# A nanobody against an Actinomycetes core-binding domain

The target, from a core-binding (CB) domain-containing protein of Actinomycetes: MVGDEYYPDHLLPVIREQEVRYRRFAELREQVLLEYGYNTARAYWGDLEDVFRWAVERDKDVLALTEKDVKQYIALLRRRKYSHNTIRRHVTTLRKLYDELISRGHRNDNPAKRVIVTSVATKPNAV

The starting nanobody: DVQLVESGGGLVQPGGSLRLSCAASESIQSISKMAWYRQGPGEQRELVAVISNDGVTGYADSVKGRFTISRDNAKNMVYLLMSNLRPEDTAVYYCNRNRRDPWGQGTQVTVSS

A model of the two together, with the target as the first chain:
């Protein structure tokens, strides 16, 4: 097999799983991006690539994330010091991804729907 | 990370069946792979079966056709149905996320007449 290391037969289907997951993700990403102009699609493409890599690094299926998973990802983006607006764009892009999955009948909930990106609390300690 | 508790082991005669259970402390919905391993007396731990969250399975040759792995994401459970058990299946069985979590206590399966 091209590019493969030797593995026992019972492991080969599992090892190929990452390539299959990326192909499914990339097709879904194309569908999500079709409705946007070039510049917006380009930014959202990057957002979706980043969350896919994060999910792979944590042995998670990006298409099956829970709300807790999405919150953990947002916490990572905050640790990366991304701007509030950049983080909001990531959340918007995630919402669109999961809306597409819902429309395809692949899940019945959107794990990013209720996730709110708040700025650092600005309430003064004057009370 | 995820705490995994194995159960369902016991003493069974050759040819018998058992169903092992693995209860997870957190949702397993987004966990891409769950697996069962076993360790016999004086042996290294070996992979027995694996299941992805989209249902793709893999089995060690020694158990293929006799064991069935399944997962129930709604109940946060992973199962191993063992049929036609043989003495060489005697081991402590463990579940894990592809060796990522600390190993639990496991559940002992003993196949003896």
């Amino acid at each position: 097999m091209v590019g493969d290391e030797y593995y026992p037969d019972h492991l080969l289907p599992v090892i190929r799983e990452q390539e299959v997951r990326y192909r499914r993700f990339a097709e879904l990403r194309e569908q999500v991006l079709l409705e946007y102009g070039y510049n917006t699609a380009r930014a959202y493409w990057g957002d979706l690539e980043d969350v896919f890599r994060w999910a792979v690094e944590r042995d998670k299926d990006v298409l099956a994330l829970t709300e807790k998973d999405v919150k953990q990802y947002i916490a990572l983006l905050r640790r990366r010091k991304y701007s509030h607006n950049t983080i909001r764009r990531h959340v918007t892009t995630l919402r669109k991804l999961y809306d597409e999955l819902i429309s395809r009948g692949h899940r019945n909930d959107n794990p990013a729907k209720r996730v709110i990106v708040t700025s650092v609390a600005t309430k003064p300690n004057a009370v | 990370d995820v705490q995994l508790v194995e159960s369902g082991g016991g003493l069974v005669q050759p040819g018998g069946s058992l169903r092992l259970s693995c209860a997870a402390s957190e949702s397993i919905q987004s966990i891409s792979k769950m697996a069962w391993y076993r360790q016999g007396p004086g042996e290294q731990r070996e992979l027995v079966a694996v299941i992805s969250n989209d249902g793709v399975t893999g089995y060690a040759d020694s158990v293929k056709g006799r064991f069935t792995i399944s997962r129930d994401n709604a109940k946060n459970m992973v199962y191993l149905l063992m049929s036609n058990l043989r003495p060489e299946d005697t081991a402590v069985y463990y579940c894990n996320r592809n060796r990522r979590d600390p190993w639990g206590q496991g559940t002992q399966v003993t196949v003896s007449s």

The target site combines a helical face running from His10 to Arg24 with a loop around Asp59, Lys60 and Asp61, and extends to Lys68 and Asp69. Residues are numbered sequentially along each chain, without an antibody numbering scheme.

All structures and effects on binding here are a prediction model's estimates, not measurements. Each variant mutates one nanobody residue in the template, the best design so far, and is compared with it.

## The CDR2 edge and the CDR1 loop

What happens when Tyr59, a CDR2 residue that only grazes the target's His10, changes to His? Predicted affinity is about the same, and the template stays. The histidine brushes His10 and Leu11, so one lightly engaged ring seems as useful as the other.

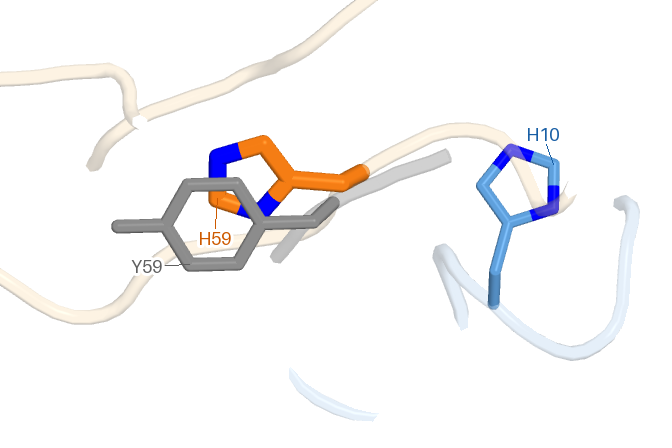
Tyr59 to His beside the target's His10, with the old side chain gray, the new one orange and the target blue. Throughout, dashed lines are the polar contacts of just the one model drawn; some don't hold up in repeat predictions, and the text doesn't count them.

What about Ser30 to Pro in CDR1? The serine pairs its backbone with that of the target's Asp61, rests against Leu65 and hydrogen-bonds to Asp69. The variant ranks far lower and is dropped. It cannot be placed reliably on the target, perhaps because proline's ring crowds this spot and disturbs the backbone pairing.

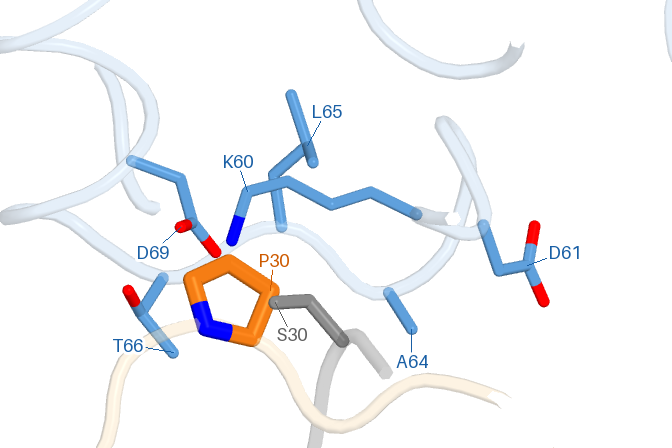
Ser30 to Pro, overlaid on the template's pose, near target residues Asp61, Leu65 and Asp69.

How does Ser32 to Val fare? This CDR1 serine hydrogen-bonds to the backbone of the target's Asp59 and lies against Lys60. The variant is predicted to bind better and becomes the template. Valine keeps the backbone pairing with Asp59 and fits against Arg21, Asp59, Lys60 and Asp61. Covering the carbon portions of these charged residues probably adds enough to outweigh a salt bridge lost between the nanobody's Arg100 and Asp59.

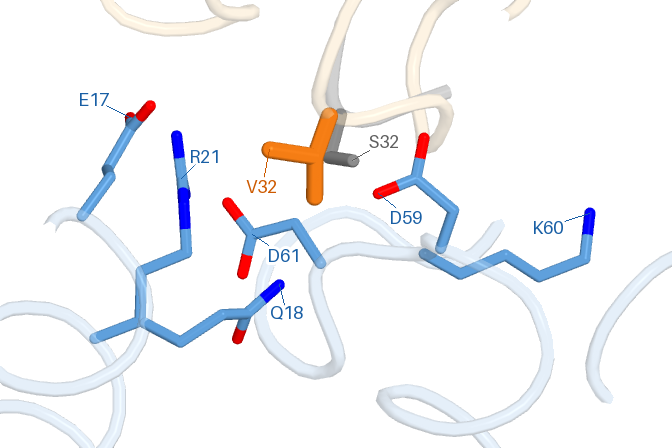
Ser32 to Val among target residues Arg21, Asp59, Lys60 and Asp61.

## Charged residues across the three loops

Does lengthening Asp54 to Glu matter? In CDR2, the aspartate forms salt bridges with the target's Arg21 and Arg24, while lying near the like-charged Glu17. The score hardly moves, so Asp54 stays. Glutamate keeps those bridges and leans on Arg21, and the nanobody's Val56 now meets Glu17. However, the longer acid also nears the target's Asp61, so gains and repulsion may cancel.

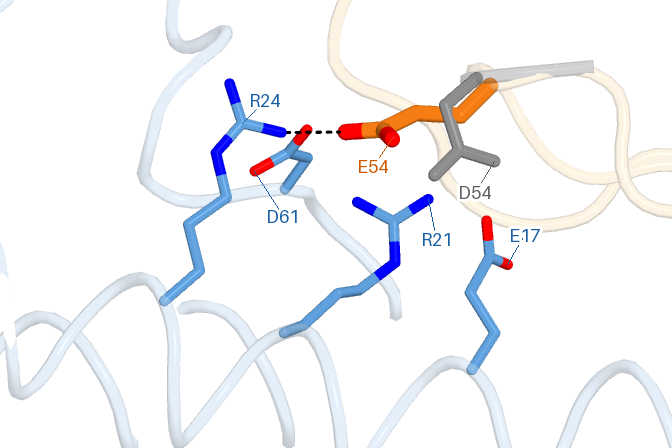
Asp54 to Glu with target residues Glu17, Arg21, Arg24 and Asp61.

What does Lys33 to His do in CDR1, where the lysine rests on the target's Val14? The mutation is expected to enhance affinity and joins the template. Histidine retains Val14, settles against Asp59 and hydrogen-bonds to it through both side chain and backbone. The compact polar ring appears to suit the space between these residues, although the nanobody's Asp54 now sits near the like-charged Asp61.

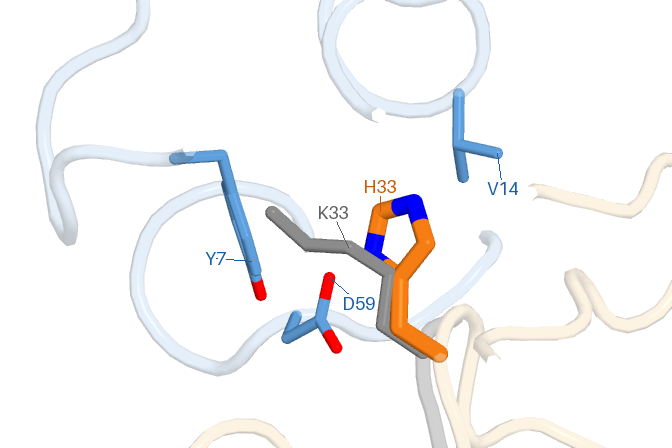
Lys33 to His with target residues Tyr7, Val14 and Asp59.

How about Arg100 to Tyr in CDR3, where the arginine lies against the target's Asp59? Predicted affinity is much lower, and the template is unchanged. Tyrosine finds no lasting contact, the nanobody sits differently, and its His33 loses Val14. A neutral ring seems a poor substitute for a long, positive side chain beside this acidic residue.

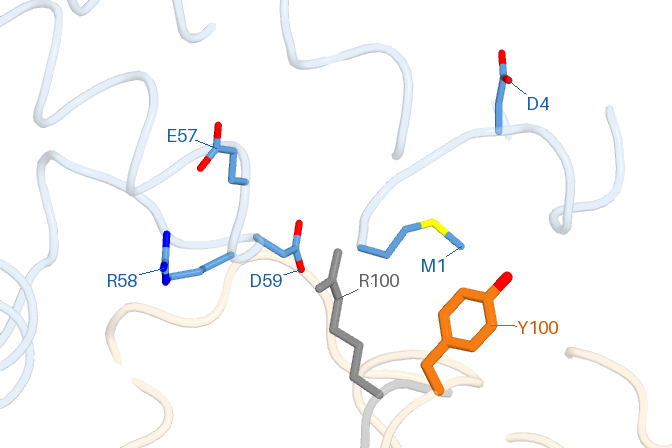
Arg100 to Tyr near target residues Glu57, Arg58 and Asp59.

What if Asp54 changes to Val? The aspartate bridges to the target's Arg21 and Arg24, with Glu17 and Asp61 close by. This variant is inferior by the score and is set aside. Valine only skims Glu17 and Arg21. Together with the glutamate result, this suggests that the salt bridges are worth more than relief from the neighbouring acids.

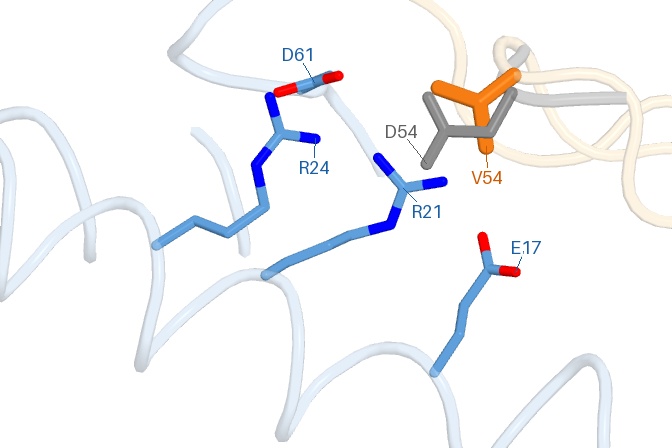
Asp54 to Val with target residues Glu17, Arg21, Arg24 and Asp61.

What comes of Arg100 to His, again replacing the side chain that lies along the target's Asp59? The variant is predicted to bind far worse, so arginine remains. No dependable binding arrangement emerges. Histidine is shorter and mostly uncharged, and probably cannot supply arginine's reach or its attraction to the acid.

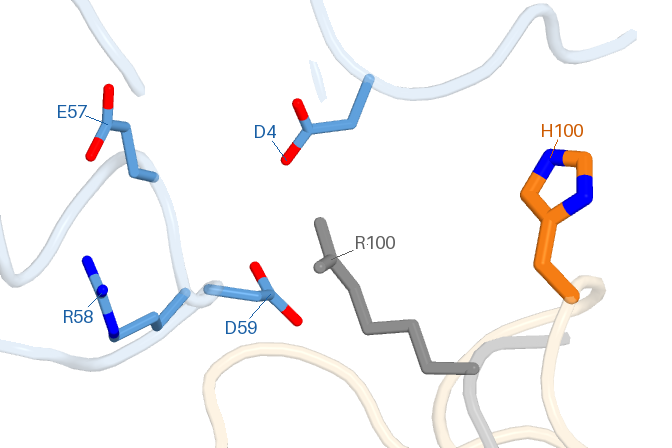
Arg100 to His, overlaid on the template's pose, near target residues Glu57, Arg58 and Asp59.

How does His33 to Arg compare? The histidine contacts the target's Val14 and Asp59 and hydrogen-bonds to the latter. The mutation is expected to reduce affinity and is not kept. Arginine preserves both contacts and even forms a salt bridge with Asp59, so the contacts do not explain the loss. Since lysine also ranks below histidine, a compact ring may fit better than a long, flexible cation.

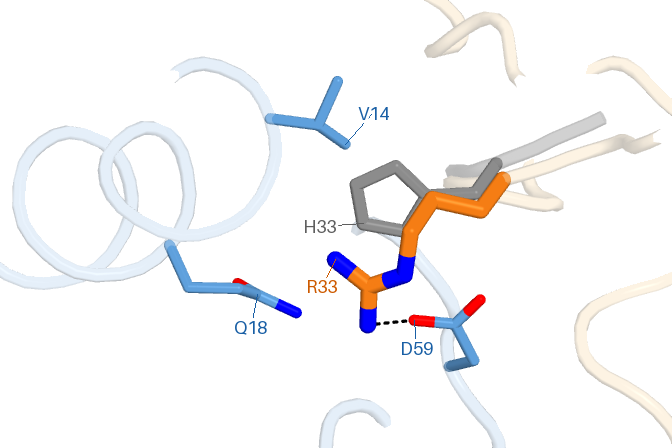
His33 to Arg with target residues Val14, Gln18 and Asp59.

What is the effect of Asp101 to Thr, at a CDR3 position with no persistent target contact? The variant is superior by the score and becomes the template. Threonine makes no lasting contact either, but the nanobody's Arg97 gains a hydrogen bond to the backbone of the target's Arg58. The benefit is probably indirect: removing the negative charge may free neighbouring arginines or let CDR3 settle differently.

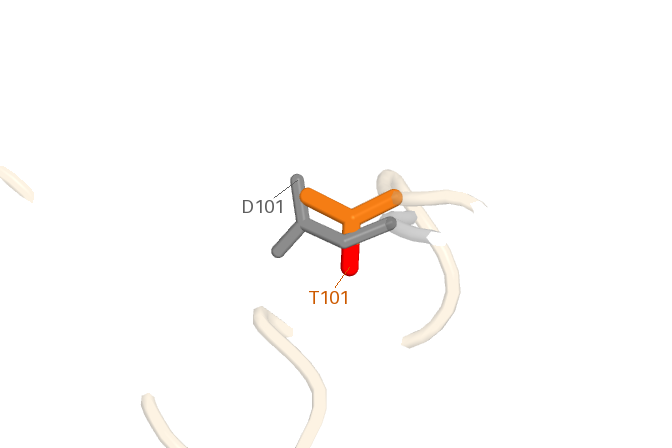
Asp101 to Thr, with no target residue close enough to be drawn.

## Along the target's Glu57 to Asp69 stretch and the CDR2 rim

What follows from Ser30 to Met? In this template, the serine pairs with the backbone of the target's Asp61, touches Ala64 and Leu65, and hydrogen-bonds to Asp69. The variant ranks far lower and is discarded. Its position on the target is uncertain, plausibly because methionine is too long for the space.

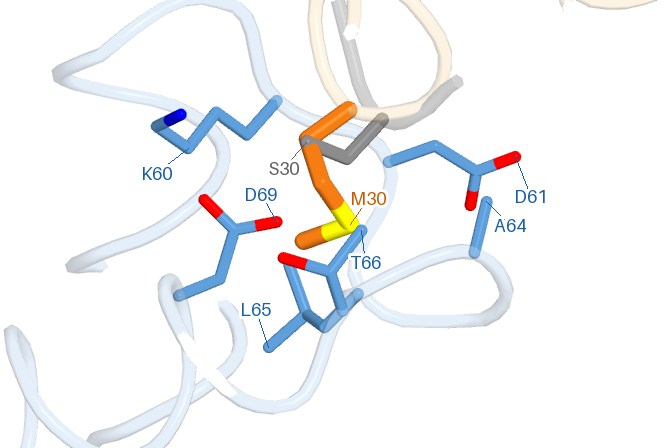
Ser30 to Met, overlaid on the template's pose, near target residues Asp61, Ala64, Leu65 and Asp69.

Does Gly58 to Asp make a difference? This CDR2 glycine has only faint contact with the target's His10 and Val14. Predicted affinity is essentially unchanged, and glycine stays. The nanobody repositions and the aspartate just reaches Pro13, apparently finding no useful partner at this rim.

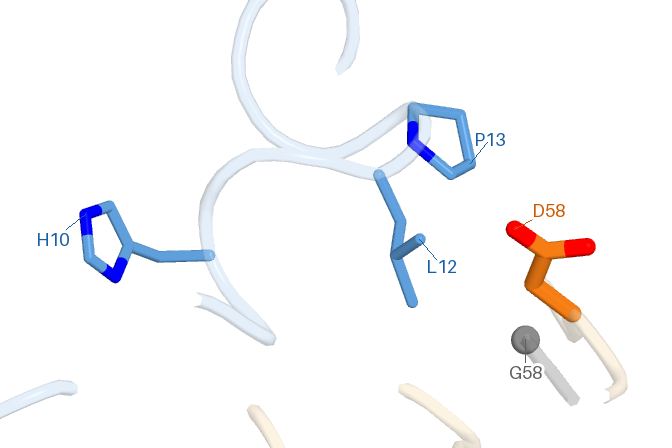
Gly58 to Asp with target residues His10, Leu12 and Pro13.

And Arg100 to Val? The arginine now hydrogen-bonds to the backbone of the target's Glu57 and lies along Arg58 and Asp59. The variant is predicted to bind worse, leaving the template as it is. Valine holds no contact with the target. Like tyrosine and histidine, it lacks the long arm and charged tip that this position seems to need.

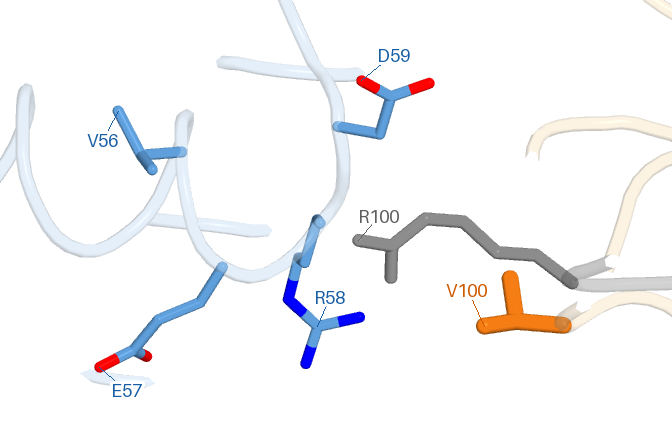
Arg100 to Val near target residues Val56, Glu57, Arg58 and Asp59.

How does Gln29 to Phe fare in CDR1? The glutamine hydrogen-bonds to the backbone of the target's Ala64 and rests on Thr66. Predicted affinity is far lower, and the mutation is dropped. The model cannot settle on a placement. Phenylalanine has no side-chain group to make that hydrogen bond, and its bulk may also interfere.

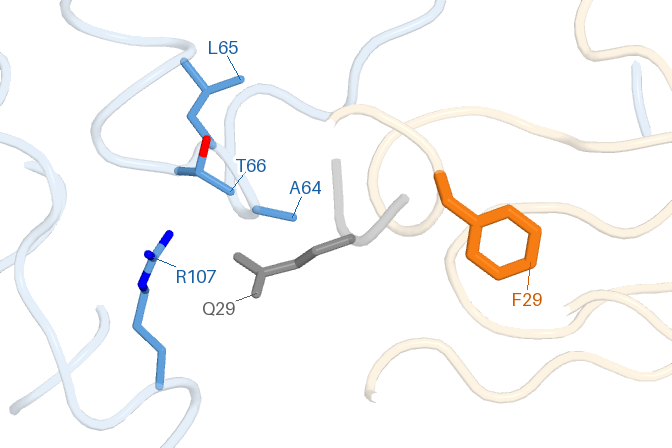
Gln29 to Phe, overlaid on the template's pose, near target residues Ala64, Leu65, Thr66 and Arg107.

What about Ser30 to Ala, given the serine's hydrogen bonds to the target's Asp61 and Asp69 and its contact with Ala64 and Leu65? The two designs rank about level, and serine is retained. Alanine loses the Asp69 bond but keeps the backbone pairing with Asp61 and the fit against Ala64 and Leu65. Small size and backbone geometry thus appear to matter more than the hydroxyl.

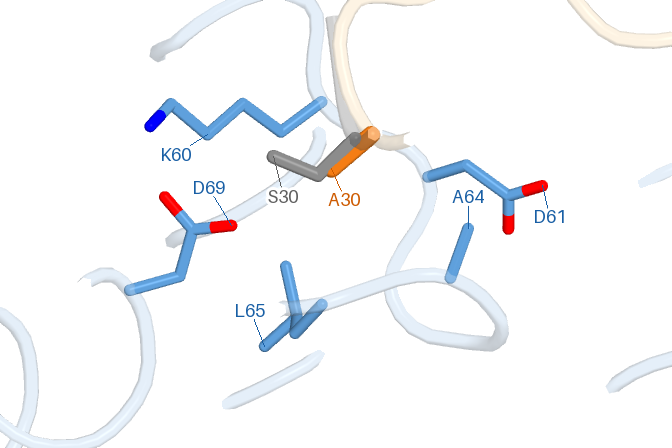
Ser30 to Ala with target residues Asp61, Ala64, Leu65 and Asp69.

What does Ser30 to Tyr do at the same spot, beside the target's Asp61, Ala64, Leu65 and Asp69? It is expected to reduce affinity sharply and is not adopted. No trustworthy placement results. Tyrosine has a hydroxyl too, but its ring probably cannot fit where serine and alanine do.

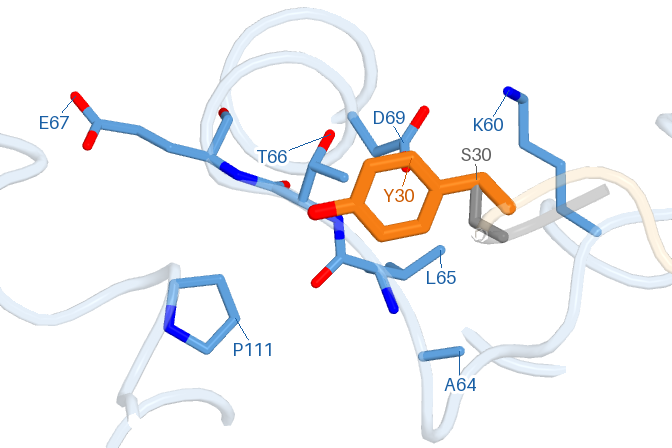
Ser30 to Tyr, overlaid on the template's pose, near target residues Ala64, Leu65, Thr66 and Asp69.

## What the target wants from a binder

The best design carries Ser32 to Val, Lys33 to His and Asp101 to Thr. It ranks far higher than the starting nanobody, and its interface is predicted with confidence.

Its sequence: DVQLVESGGGLVQPGGSLRLSCAASESIQSIVHMAWYRQGPGEQRELVAVISNDGVTGYADSVKGRFTISRDNAKNMVYLLMSNLRPEDTAVYYCNRNRRTPWGQGTQVTVSS

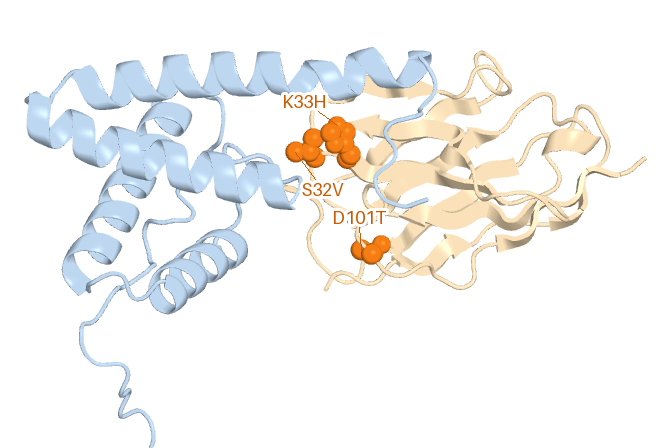
The final complex, with the target pale blue, the nanobody pale orange and the side chains that differ from the start as orange spheres.

The predictions favor a CDR1 whose backbone pairs with the target's Asp59 and Asp61. They call for a small residue, serine or alanine, at nanobody position 30, and a compact nonpolar valine at 32. Histidine is preferred at 33, where it touches the target's Val14 and, in the final design, hydrogen-bonds to Glu17 and Asp59. Gln29 supplies a polar link to the target's Ala64 backbone.

In CDR2, the predictions favor an acid of either length at 54, facing the target's Arg21 and Arg24, while positions 58 and 59 tolerate the mutations tried. In CDR3, they favor Arg100 along the target's Glu57 to Asp59, with neutral threonine rather than aspartate at 101.

They disfavor proline or bulk at nanobody position 30, phenylalanine at 29, long positive side chains at 33, loss of the acid at 54, and replacement of Arg100 with tyrosine, histidine or valine.